Interviewer: The target is the biopolymer transporter ExbD from Sphingomonas.

Target sequence: MKKTLLTSAALGLMAGPVAAAEAPLMIGVTMTGEAAAQVAIDGDQFVLPDEQERMSAALQALPDKSRPVTIAVLGKVAAPYRVIGGILYLTQSAGFTQITVLNEPPAG

Starting binder: MSKKSKKRKRSPEEYFKNAFAEAFSEIEDAEAFFEFLLSNPGIDYKPSKAQLRSLKKEMKKSPKLAKLYRKLLKRQ

Here is the predicted structure of the unmutated complex.
Amino acid sequence: MKKTLLTSAALGLMAGPVAAAEAPLMIGVTMTGEAAAQVAIDGDQFVLPDEQERMSAALQALPDKSRPVTIAVLGKVAAPYRVIGGILYLTQSAGFTQITVLNEPPAG
Amino acid sequence: MSKKSKKRKRSPEEYFKNAFAEAFSEIEDAEAFFEFLLSNPGIDYKPSKAQLRSLKKEMKKSPKLAKLYRKLLKRQ
Repeated sequence: MKKTLLTSAALGLMAGPVAAAEAPLMIGVTMTGEAAAQVAIDGDQFVLPDEQERMSAALQALPDKSRPVTIAVLGKVAAPYRVIGGILYLTQSAGFTQITVLNEPPAG
Repeated sequence: MSKKSKKRKRSPEEYFKNAFAEAFSEIEDAEAFFEFLLSNPGIDYKPSKAQLRSLKKEMKKSPKLAKLYRKLLKRQ
């Protein structure tokens, strides 16, 4: 027996429009220079440092600040603490409180 | 001398509020980052192997950084 099947299809809806818990908000960080990065939030892209205010505004506009956030460094170059700390600050100041920072590129 | 209480000592949040405004020391950035993690239990940090190797080198230059990292590991 592979799947859990039994519940997967049926659930949903006993409580009317149950808003399913959203997947974590993914913030992907790709270094593009010594202190410059491209940050992806829900498919939108922001260039730091130039677009810091636009990124902050986008984070502030997102609903559901209890949603878990994952900040992940993408690519093969690890992000400096300054860059990750700055992104972490922007995310926390926008109201998000449960944040995981993965400074481990996929596939190493 | 102004302070006995800590004057220039900014919270890690204030430190990183200006992360993109000026260049900072790599050692000071690391120290502030781990202070940020320690001050905010809702933040979890998972370093890469490469980052851990770099951190070991930095900890030799900064006993404060080494203490901060050990505190983080003991938190759980």

Designer: Every structure and outcome here is a computed prediction, with no experimental confirmation.

Interviewer: Suppose D44T goes into the binder. What happens to binding?

Designer: Probably little changes, so the starting design remains the incumbent, the best so far. Position 44 lies in the binder's strand, hydrogen bonding backbone to backbone with target I99 and V101 while touching T100. Threonine keeps all of this, and those bonds need no particular side chain.

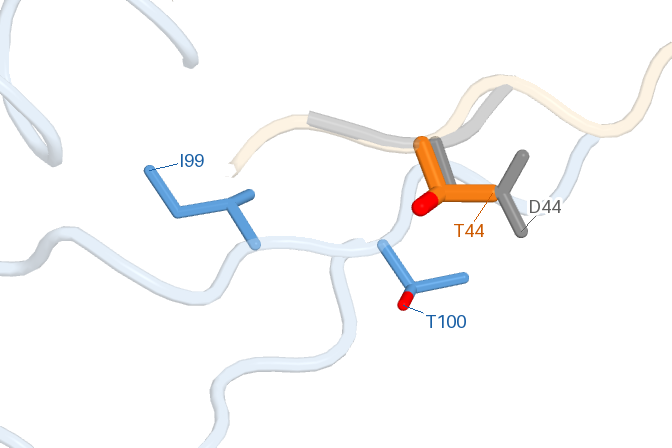
D44T beside target I99 and T100, with the old side chain gray, the new one orange and target residues blue. The close-ups each come from a single predicted structure, whose polar contacts are dashed; the discussion ignores those that don't recur across predictions.

Interviewer: How does E13F with F16N, in the first helix, compare with the incumbent?

Designer: It probably underperforms. Binder E13 rests against target Y89, and binder F16 against target R82 and G85. In the mutant, F13 only grazes target G85 and G86, N16 only grazes target Q52, and binder K17 and F24 lose their original partners. Removing the ring at 16 may unseat the helix, but either substitution could contribute.

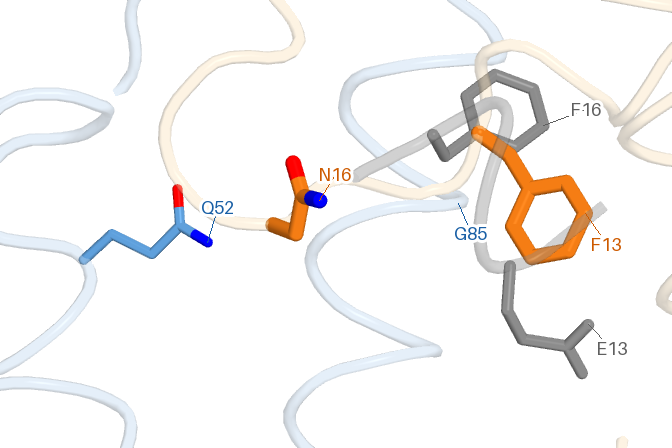
E13F and F16N with target Q52 and G85, the old binder laid onto the new pose.

Interviewer: Does Y45H give better affinity?

Designer: No, predicted affinity is about equal, and the incumbent stays. This strand residue keeps its contact with target V101 and trades N103 for Y81. Elsewhere, binder Q51 gains a hydrogen bond to the target's A79 backbone, while binder D44 leaves target T100. The changes may cancel out.

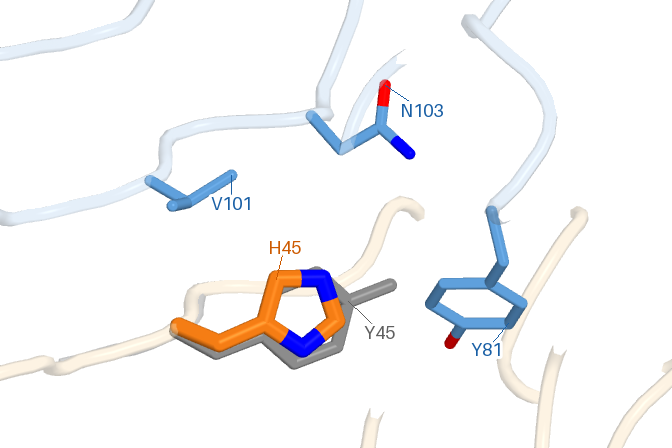
Y45H with target Y81, V101 and N103.

Interviewer: What if A30Q and Y45F go in together?

Designer: Binding likely improves, and this mutant becomes the incumbent. In the second helix, Q30 meets target Y81 as alanine does, but offers a longer side chain. F45 keeps target V101 and exchanges N103 for Y81. Better coverage of that tyrosine is a plausible cause, though neither substitution can take sole credit.

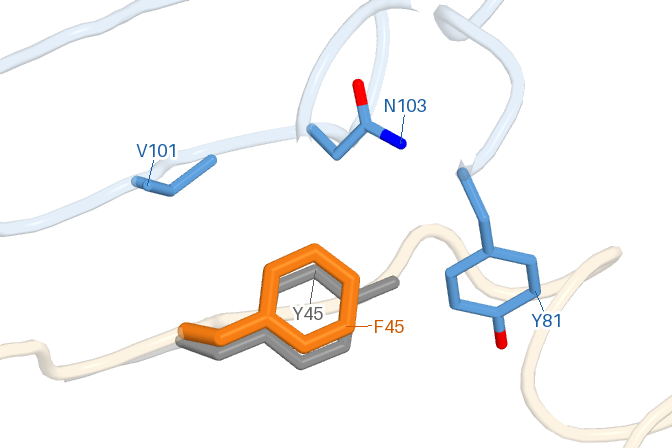
Y45F with target Y81, V101 and N103.

Interviewer: Evaluate F20Y with G42Q against that incumbent.

Designer: The pair probably falls short. In the first helix, F20 nestles among target L48, P49, V83 and G86, whereas tyrosine reaches only A35 and P49. Its hydroxyl may suit that nonpolar patch poorly. The binder's loop glycine has a backbone hydrogen bond to target I99 that glutamine loses, perhaps because the loop needs glycine's flexibility.

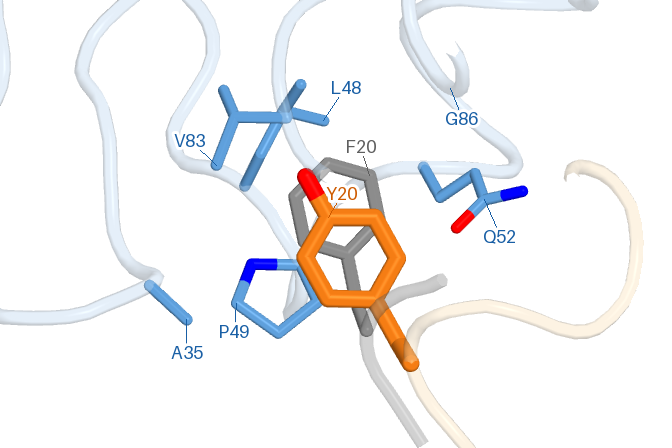
F20Y with target A35, L48, P49, Q52, V83 and G86.

Interviewer: Does D44T raise affinity now that Q30 and F45 are present?

Designer: No, modelled affinity is again about equal, so D44 stays. Threonine keeps the backbone bonds to target I99 and V101 and restores a T100 contact that the incumbent lacks. That contact seems to be worth little.

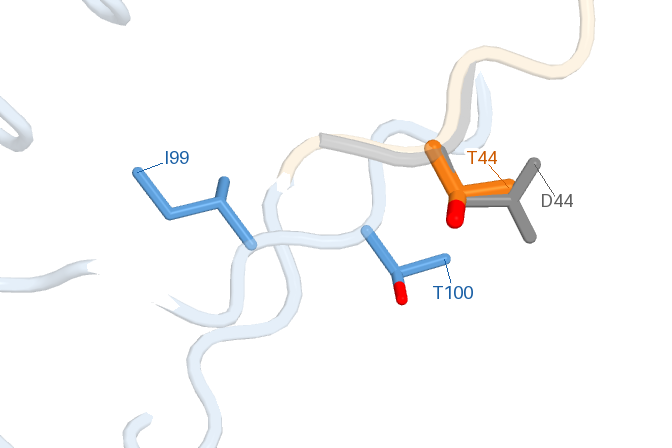
D44T with target I99 and T100.

Interviewer: Suppose the binder carries F36S. What happens?

Designer: Binding probably weakens greatly. From the second helix, F36 lies against target L88, Y89 and Q92. With serine, the complex has no reliable predicted arrangement, so there are no new contacts to interpret. A small polar side chain presumably cannot cover that largely hydrophobic surface.

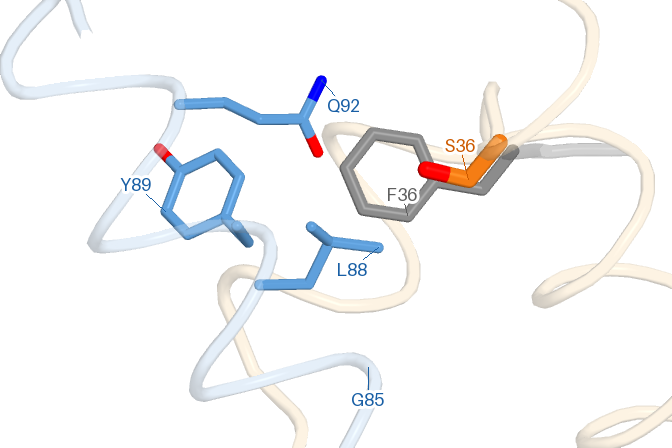
F36S with target G85, L88, Y89 and Q92.

Interviewer: How does F33S measure up?

Designer: It probably falls far below the incumbent. One helical turn from position 36, F33 fits against target Y81, I84, G85 and L88, where the glycine leaves room for a ring. Serine again leaves the binder's placement uncertain, which suggests that this phenylalanine is an anchor too.

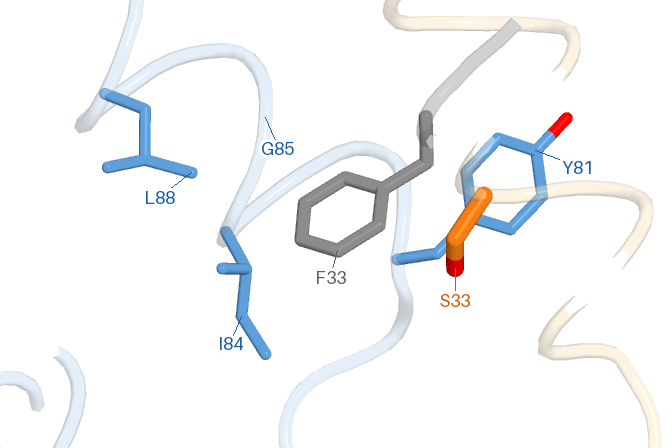
F33S with target Y81, I84, G85 and L88.

Interviewer: Do K17Y and D29Q together improve affinity?

Designer: No, predicted affinity is much poorer. Position 17, in the first helix, still meets target Y89, and position 29, in the second, still meets target R82. Removing a negative charge near that arginine could cost something, but the contacts do not explain so large a drop.

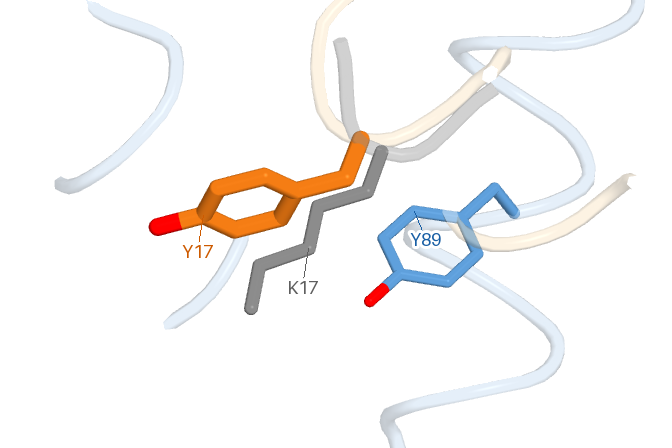
K17Y with target Y89.

Interviewer: What would F45V do to binding?

Designer: Probably very little, so F45 stays. Valine keeps the contact with target V101 and gives up Y81. It is hydrophobic and well suited to strands, which may offset its shorter reach. A ring here appears optional.

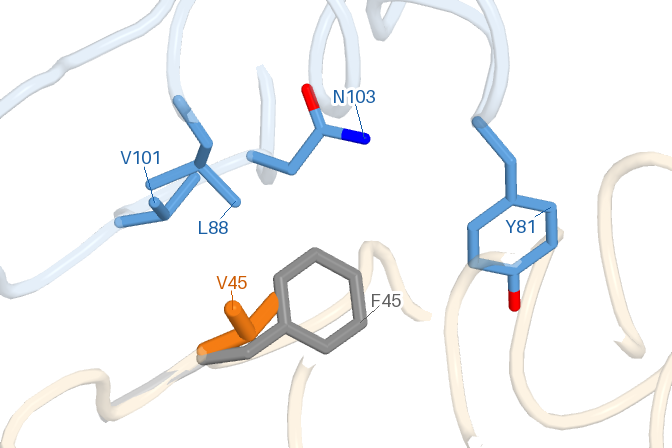
F45V with target Y81, L88, V101 and N103.

Interviewer: Assess Q51L against the incumbent.

Designer: It probably underperforms. From the third helix, Q51 hydrogen bonds with target N103 and the A79 backbone. Leucine touches N103, but its side chain can form neither bond, a likely reason for the decline. Binder F33 also loses target L88, and binder F45 loses target Y81.

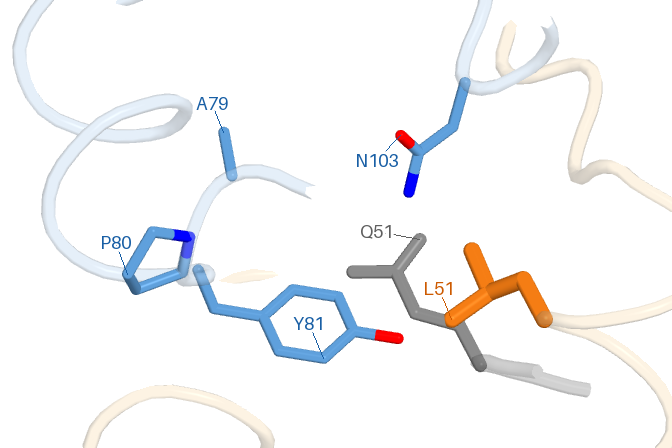
Q51L with target A79, P80, Y81 and N103.

Interviewer: Is affinity better with I43M and F45S?

Designer: No, it is expected to be far poorer. In the incumbent's strand, I43 sits against target L88 and I99, and F45 against target Y81 and V101. The mutant cannot be placed with confidence. Flexible methionine and small, polar serine may undermine the strand's hydrophobic face, though their effects cannot be separated.

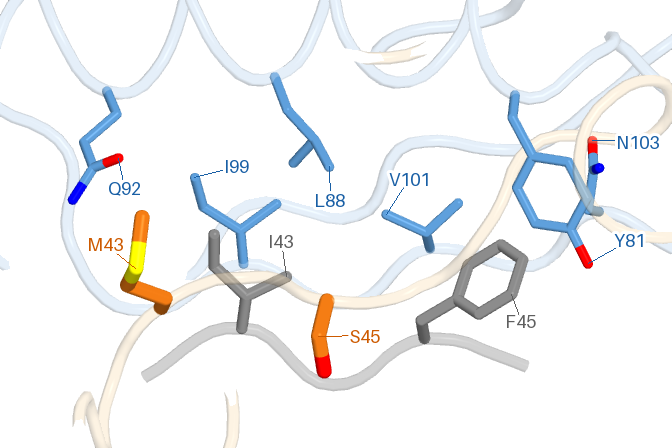
I43M and F45S laid onto the earlier design's pose, with target Y81, L88, Q92, I99, V101 and N103.

Interviewer: Suppose F16Y and S48T are introduced. What follows?

Designer: Binding probably weakens sharply. The ring at 16 keeps target G85 but shifts from R82 toward G86 and Y89, while loop position 48 still touches target E104. Binder K46 loses its backbone bonds to target V101 and N103 and its contact with L102. That frayed strand pairing may explain the loss, and either substitution could cause it.

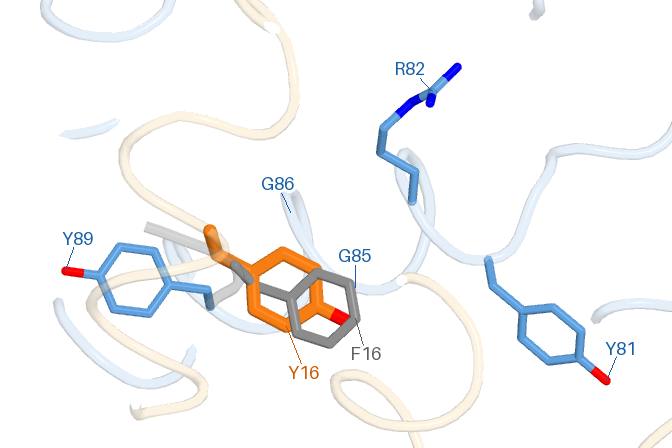
F16Y with target Y81, R82, G85, G86 and Y89.

Interviewer: How does N40H compare with the incumbent?

Designer: It probably outperforms it, and becomes the new incumbent. The loop asparagine hydrogen bonds to target Q92, whereas histidine leans against that residue. The ring's broader surface may be worth more than a hydrogen bond for which water can compete.

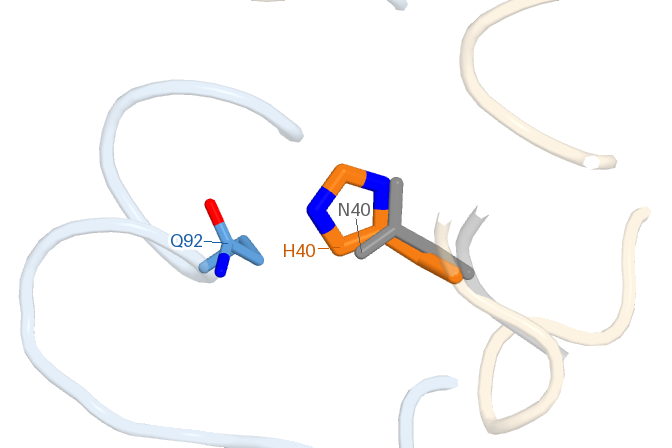
N40H with target Q92.

Interviewer: Does adding F36Y and D44E give better affinity?

Designer: No, computed affinity is poorer. Y36 keeps target L88 and Y89 and forms a hydrogen bond to Q92. E44 keeps its backbone bonds and picks up target T100. These contacts do not account for the decline, although stripping water from polar groups can cost more than new contacts repay.

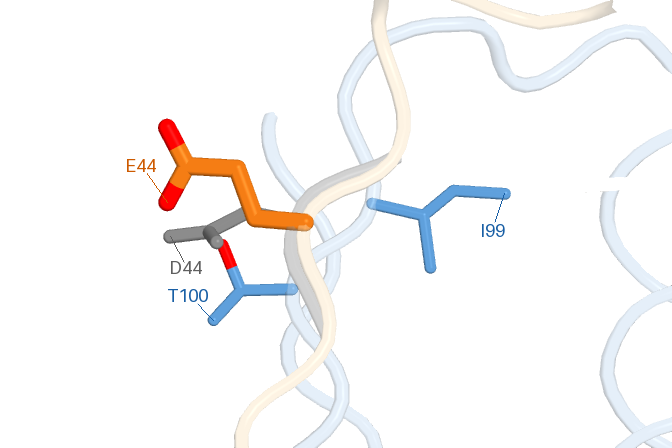
D44E with target I99 and T100.

Interviewer: What happens with K57R?

Designer: Binding probably changes little, and the incumbent stands. Neither lysine nor arginine makes a lasting contact with the target from this spot in the third helix, and the positive charge is preserved.

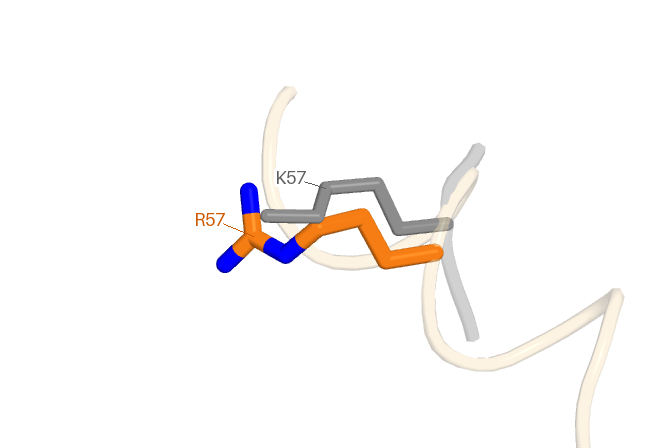
K57R, with no target residue close enough to draw.

Interviewer: Evaluate E13L with D29M.

Designer: This mutant probably trails the incumbent. L13 still meets target Y89, and M29 still meets target R82. Nearby contacts are gained, but binder F20 loses target G86 and binder Q51 loses target Y81. As with D29Q, a negative charge near the arginine disappears, which may matter, but both substitutions at 29 come paired with another.

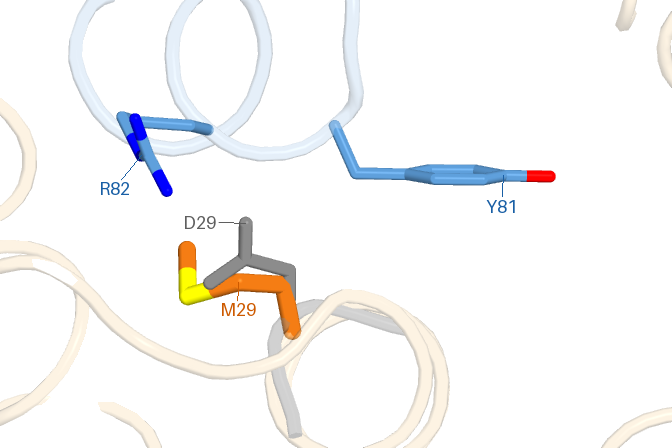
D29M with target Y81 and R82.

Interviewer: Does E22G increase affinity?

Designer: No, predicted affinity is about equal, so E22 stays. This loop residue's backbone hydrogen bonds to target R82, which glycine only brushes. Binder D29 gains a salt bridge to that arginine and binder F34 reaches target Y81, possibly compensating.

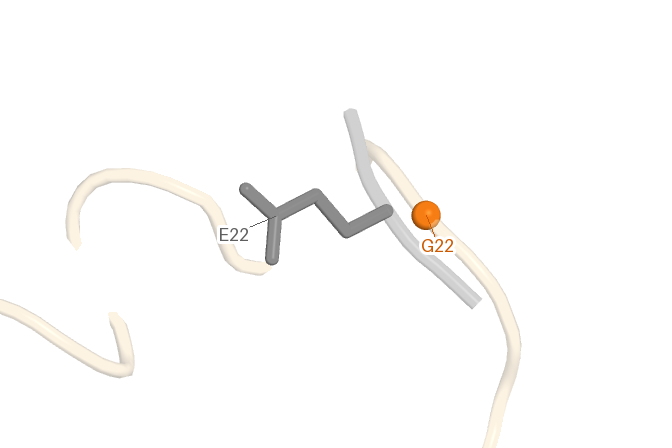
E22G, with no target residue close enough to draw.

Interviewer: Which design is best overall?

Designer: The one carrying A30Q, N40H and Y45F. It is predicted to bind far better than the start, with a confidently modelled interface.

Final binder: MSKKSKKRKRSPEEYFKNAFAEAFSEIEDQEAFFEFLLSHPGIDFKPSKAQLRSLKKEMKKSPKLAKLYRKLLKRQ

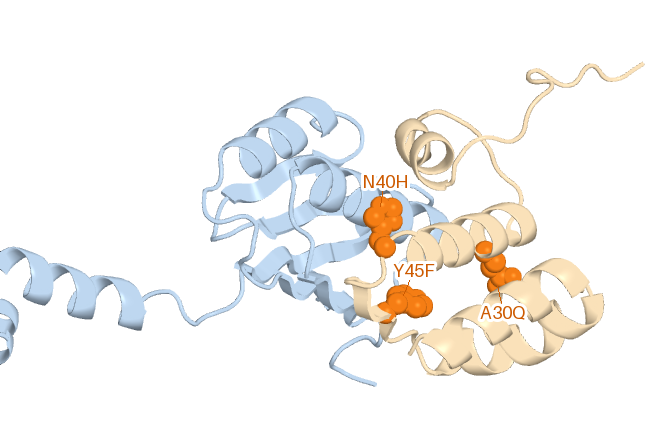
The whole final complex, with the target pale blue, the binder pale orange and side chains that differ from the start as orange spheres.

Interviewer: What does this target want from a binder?

Designer: The predictions favor large hydrophobic side chains along the target helix from Y81 to Y89. Binder F33 and F36 are the clearest cases, since serine at either is very costly. Phenylalanine also seems preferable at binder positions 16 and 20. Mutants with tyrosine at 16, 20 or 36 all fare worse, though each carries a second substitution.

They also favor a binder strand paired with the target's backbone from I99 to N103, with binder G42, I43 and K46 best left in place. Position 44 accepts aspartate or threonine, and 45 accepts a ring or valine.

Around that core, the favored binder has histidine at 40 against target Q92, glutamine at 51 bonding to target A79 and N103, and the Q30 and F45 pair beside target Y81. Keeping aspartate at 29 near target R82 looks prudent, though less certain. Avoid shrinking the aromatic anchors, disturbing the strand pairing, or assuming that an extra contact means stronger predicted binding.